The starting design is a nanobody that sits across the strands of a CS domain-containing protein from Mytilus. Every structure and binding effect described here is computed, and none is measured.

Target sequence: MAEKEEYTIPDAITEEISSKIVETYISIPGLEVKWKIPGIGTAELKNNCSVTPTFNTESLEVVAVVKKDNGVEHKYKYTVQKLPGEIIPSECSTKFKDDQITIVLKKANQSSWEVLLQRGLEQAK

Starting design: QLQLVESGGGLVQAGGSMRLSCAASRNIQVYSWGWHRQAPGKQRELVAKIFFVSINYADSVKGRFTISRDNTKNTVYLQMNSLKVEDTAVYYCAAVKPSEDEPYWGQGTQVTVSS

Folding the sequences together gives this model.
């Protein structure tokens, strides 16, 4: 039925920011943004790039597609099948800069993930 | 607060090499790092940046400069080879967390390339 697509698993690092917020920074080579006012506010993706986040109560997936100048698409998928705790999907978001995405997770409970994050978030294979 | 201290600048003859270092006061893994330079009468410009394995260079330095980092020493390096008089500038390291807009800057180190 559907053809299996090949995705690159991006490099990532996760930091607990506060009792309520966890941030994951992922490297997406070739991701490009544009600014309405340089350096101010949230950057917008250029039209050769797309990012599709999916947040669930205990899981997430972020798919990024970057079209190079030669027309070749580079596809990236960051997947966490089981988070250390519950998040509030409607309050999670993504932010963009050149070559990188920040995933902002809002924890449903204020328990610390610090010990669970010593190896980063568990990614699907 | 992250504090950055550059070192390694000085006087060098054209064609020579020099390595700049940027020592951070704490862990650097979550930061995006850049080297910038400002020549007299010119605006500060990006020279090189690094985030994980993603490395970018200004066209004017490609093939001559190499950025690298050592997370165990909280240090970022700029190896500068085949130096030209046009590379003369004050070099600044900068670090910014991906989620933040305002970078931390070092004090700068002078690089002077003589002909």

Numbering runs sequentially along each chain. The binder's CDR1 rests on target Ile13 and Tyr25, while CDR2 lays Phe51 and Phe52 around target Ser27. CDR3 reaches target Glu15 and Glu23, covers Tyr25 and forms backbone hydrogen bonds with target Lys97.

The first trial, F51N, replaces a binder ring that lies against target Ser27 and Gln100. The variant is predicted to engage the target far less strongly than the starting design, which remains the current lead. No reliable pose emerges, perhaps because a small amide cannot cover the same surface.

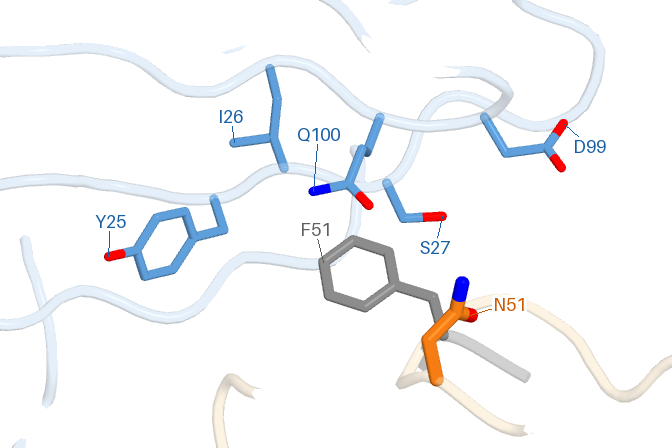
F51N, with the old side chain in gray, the new one in orange, and target residues including Ser27 and Gln100 in blue. Dashes in these pictures mark polar contacts in a single prediction; the text counts only contacts that most of the models share.

Binder Ser99 in CDR3 hydrogen-bonds to target Glu23. If we introduce S99Y, what we see is much looser predicted binding. The binder's placement becomes uncertain; tyrosine keeps a hydroxyl but probably carries it too far out for this site.

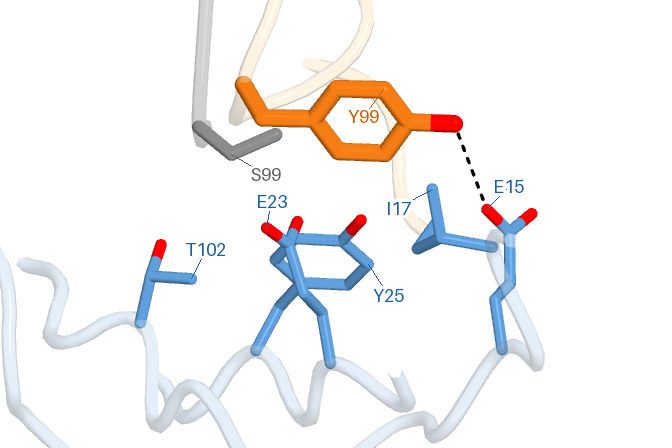
S99Y beside target Glu15, Glu23 and Tyr25.

Binder Asp101, also in CDR3, has no persistent target contact. If D101Q is introduced, the computed verdict is impairment. The complex is no longer well defined, a result that direct contacts do not explain.

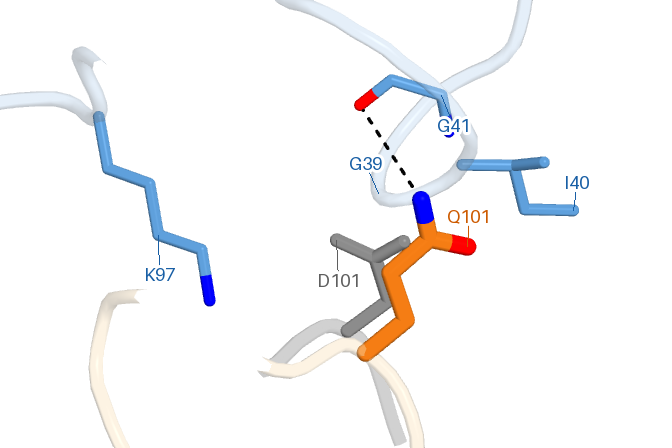
D101Q with target Gly39, Ile40, Gly41 and Lys97.

V53R changes a CDR2 valine that only grazes target Asp11. This variant is predicted to engage the target far more strongly and becomes the current lead. Arginine forms a salt bridge with Asp11, and its reach and positive charge probably account for the gain at this acidic loop.

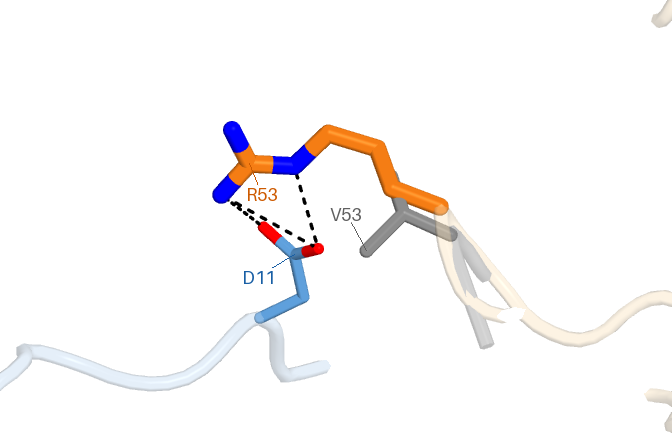
V53R beside target Asp11.

In the current lead, Ser32 of CDR1 hydrogen-bonds to target Gln100. Introducing S32L gives looser modelled binding, so serine stays. Leucine merely brushes Gln100, and the missing hydroxyl is the likely cost.

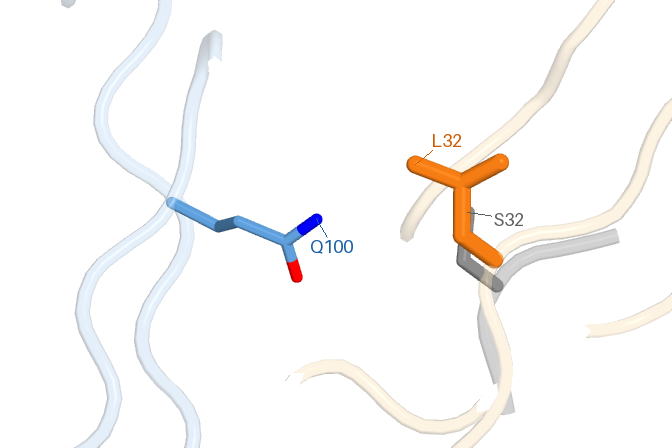
S32L beside target Gln100.

F51H returns to the phenylalanine resting on target Ser27 and Gln100. The predicted verdict is severe impairment. No dependable pose is found, suggesting that a ring is insufficient here if it is smaller and more polar.

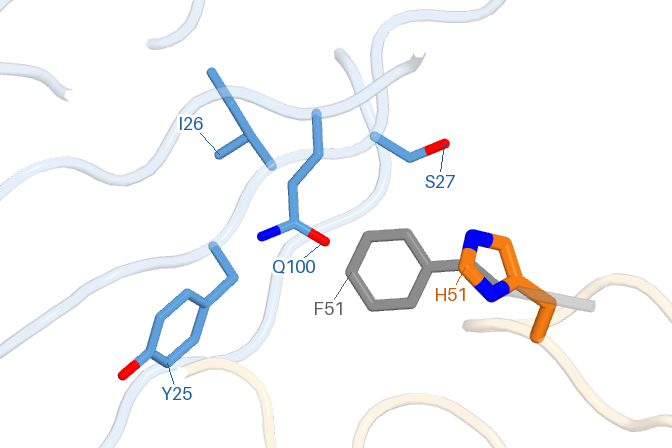
F51H with target Tyr25, Ser27 and Gln100.

F51Q offers the same Ser27 and Gln100 surface a flexible amide. The variant is expected to engage the target far less strongly than the current lead. Its position is again unresolved. Asparagine, histidine and glutamine together point to a need for phenylalanine's broad nonpolar face, even against polar target residues.

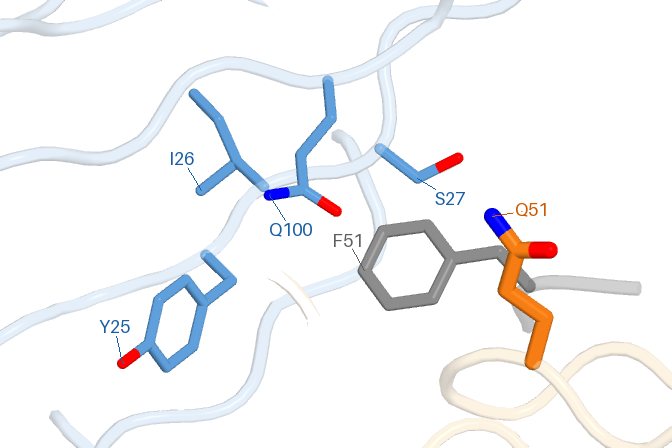
F51Q with target Tyr25, Ser27 and Gln100.

Binder Pro98 in CDR3 nestles against target Tyr25 and Gln100 and shares a backbone hydrogen bond with target Lys97. With P98D, we see much looser predicted binding. There is no trustworthy pose; aspartate plausibly gives up both nonpolar packing and proline's restraint on the loop.

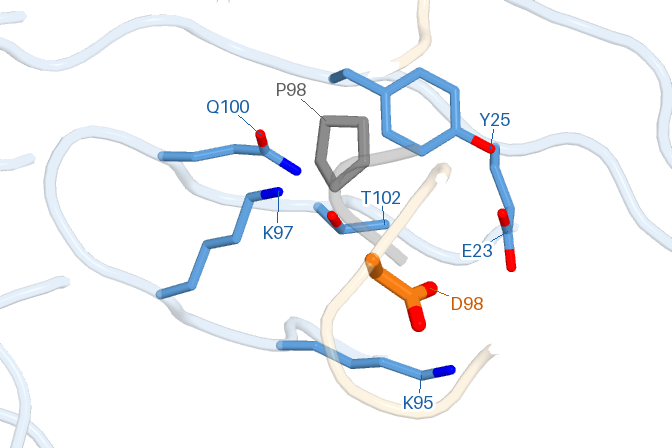
P98D among target Tyr25, Lys97 and Gln100.

Binder Asn56 in CDR2 makes only glancing contact with target Asp99. If N56T is introduced, the computed verdict is essentially no change, and asparagine is retained. Threonine skims Asp99 just as lightly, as might be expected at the rim of an interface.

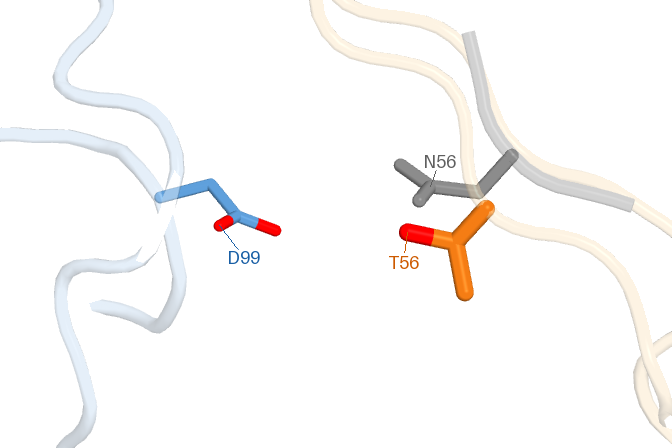
N56T beside target Asp99.

F52H alters the CDR2 ring that spans target Asp11, Ala12, Ile13 and Ser27. The variant is predicted to hold the target far less strongly than the current lead. It finds no settled placement, probably because polar histidine is a poor partner for alanine and isoleucine.

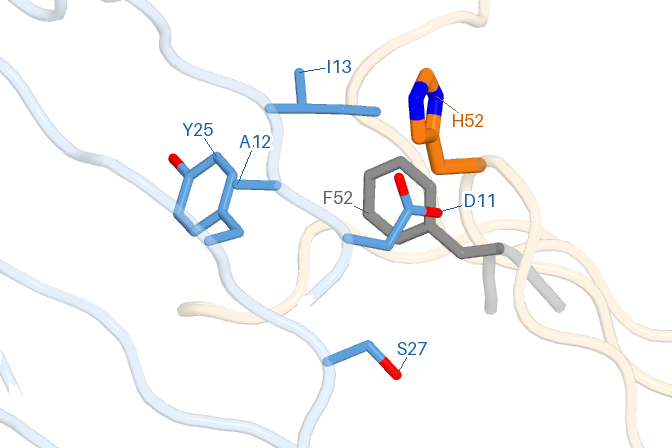
F52H with target Asp11, Ala12, Ile13 and Ser27.

The binder's Lys97, in CDR3, makes a salt bridge with target Glu15 and a backbone hydrogen bond with the target's own Lys97. If we introduce K97R, modelled binding loosens. Arginine keeps both interactions, so the contacts leave the loss unexplained, though its broader tip may fit less comfortably.

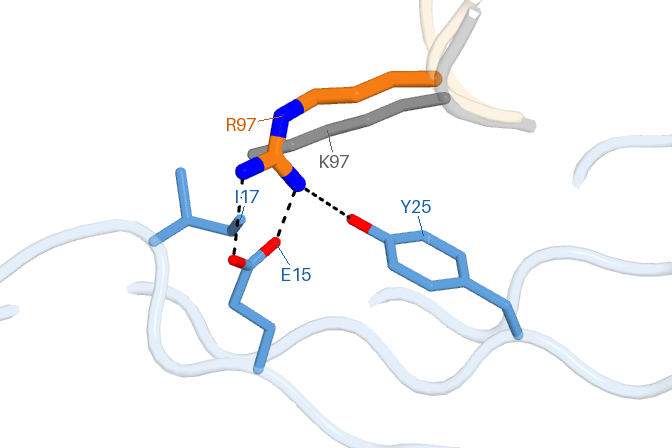
K97R near target Glu15, Ile17 and Tyr25.

P98W puts a large aromatic group where proline meets target Tyr25, Gln100 and Lys97. The predicted verdict is heavy impairment. As with aspartate, no convincing complex results. Since neither charge nor hydrophobic bulk serves, proline's compact shape and constrained backbone appear to matter.

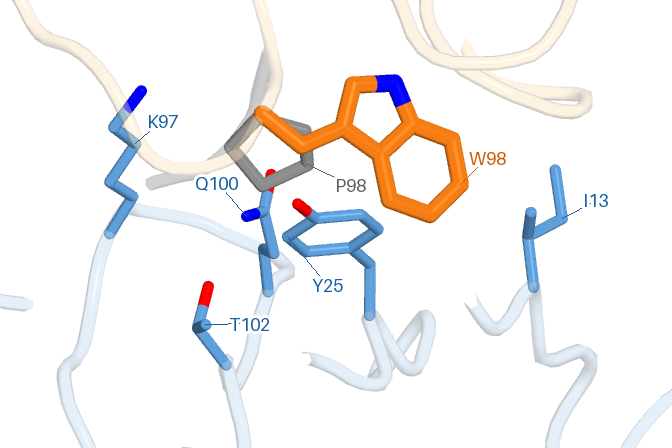
P98W among target Tyr25, Lys97 and Gln100.

S54N lengthens a CDR2 serine that scarcely reaches target Ser27. The variant is predicted to engage the target more strongly, and the substitution joins V53R in the current lead. Asparagine settles against Pro29 in a target loop, while binder Lys97 picks up packing with target Tyr25. Either contact could contribute.

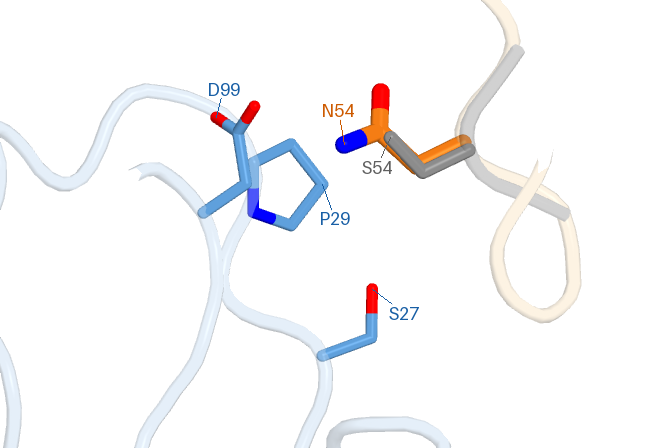
S54N near target Ser27, Pro29 and Asp99.

F52W enlarges the ring lying over target Asp11, Ala12, Ile13 and Ser27. What we see is far looser computed binding. The pose becomes unreliable, as it does with histidine, which suggests that this patch selects for phenylalanine's size as well as its nonpolar character.

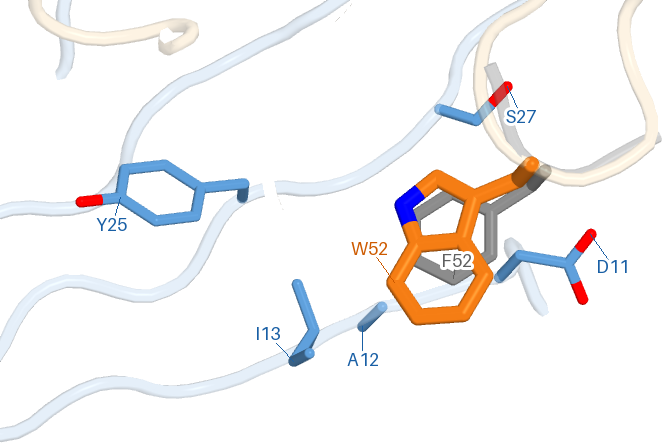
F52W with target Asp11, Ala12, Ile13 and Ser27.

Binder Gln29 in CDR1 leans on target Ile13. If Q29Y is introduced, the predicted verdict is impairment. Tyrosine still touches Ile13, but binder Ser99 loses a hydrogen bond to target Tyr25 that is present in the current lead. The larger ring may shift the way CDR3 is seated.

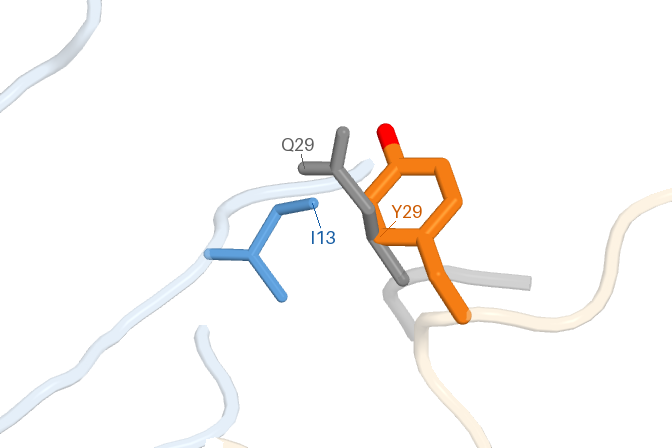
Q29Y beside target Ile13.

K97D reverses the charge of the binder lysine that pairs with target Glu15, lies on Tyr25 and shares a backbone bond with target Lys97. The variant is expected to engage the target far less strongly than the current lead. Of those contacts, only the backbone bond survives. Binder Pro98 trades its packing on target Gln100 for a backbone hydrogen bond, and binder Ser99 loses its bonds to target Glu23 and Tyr25. Repulsion from Glu15 probably unsettles the loop.

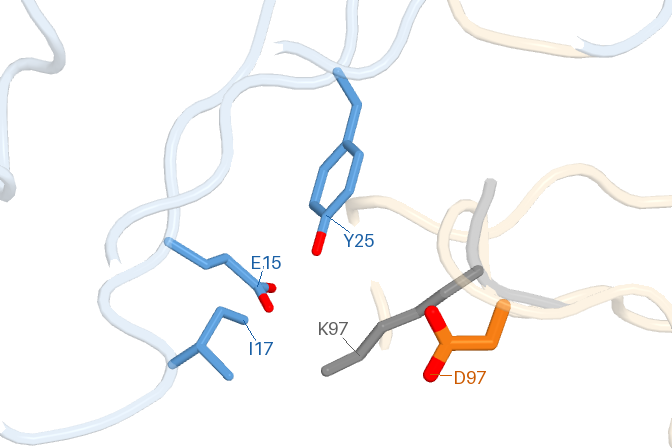
K97D near target Glu15, Ile17 and Tyr25.

Binder Trp33 in CDR1 makes no lasting contact with the target. If we introduce W33M, we see tighter predicted binding, and the substitution is kept. Methionine has no steady target contact either, so the interface offers no direct explanation; an effect on the binder's own loop packing is possible.

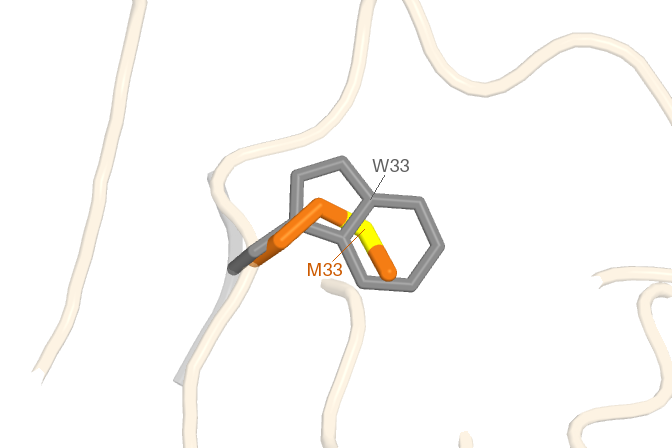
W33M, with no target residue close enough to be drawn.

The best design of the series is V53R/S54N/W33M. It is predicted to bind far better than the starting design, through a confidently modelled interface.

Final design: QLQLVESGGGLVQAGGSMRLSCAASRNIQVYSMGWHRQAPGKQRELVAKIFFRNINYADSVKGRFTISRDNTKNTVYLQMNSLKVEDTAVYYCAAVKPSEDEPYWGQGTQVTVSS

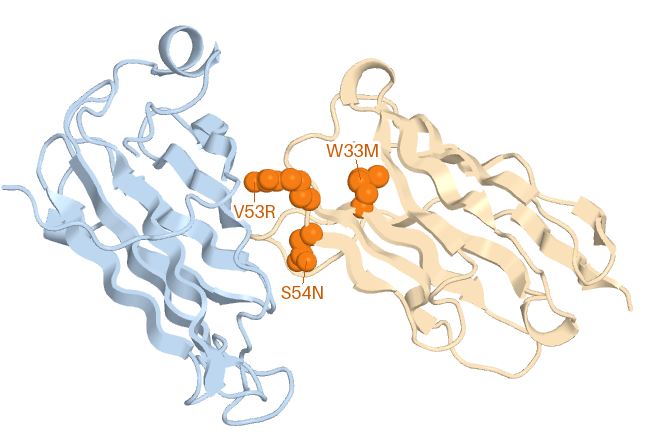
The final complex, with the target in pale blue, the binder in pale orange and the V53R/S54N/W33M side chains as orange spheres.

The predictions favor a binder that combines closely fitted nonpolar side chains with positive charges facing this target's acids. In CDR2, that means phenylalanine at 51 against target Ser27 and Gln100, and at 52 over target Asp11, Ala12 and Ile13. Beside them, arginine at 53 pairs with target Asp11 and asparagine at 54 reaches target Pro29. In CDR3, they favor lysine at 97 for target Glu15, proline at 98 against target Tyr25, and a small hydrogen-bonding serine at 99 for target Glu23 and Tyr25, with backbone bonds tying the loop to target Lys97.

In support, binder Gln29 and Val30 cover target Ile13, and Ser32, Met33 and Asp101 are preferred to the alternatives tried, while position 56 accepts asparagine or threonine. The largest predicted penalties come from polar replacements for either phenylalanine, extra bulk at 52 or 99, loss of proline at 98 and negative charge at 97.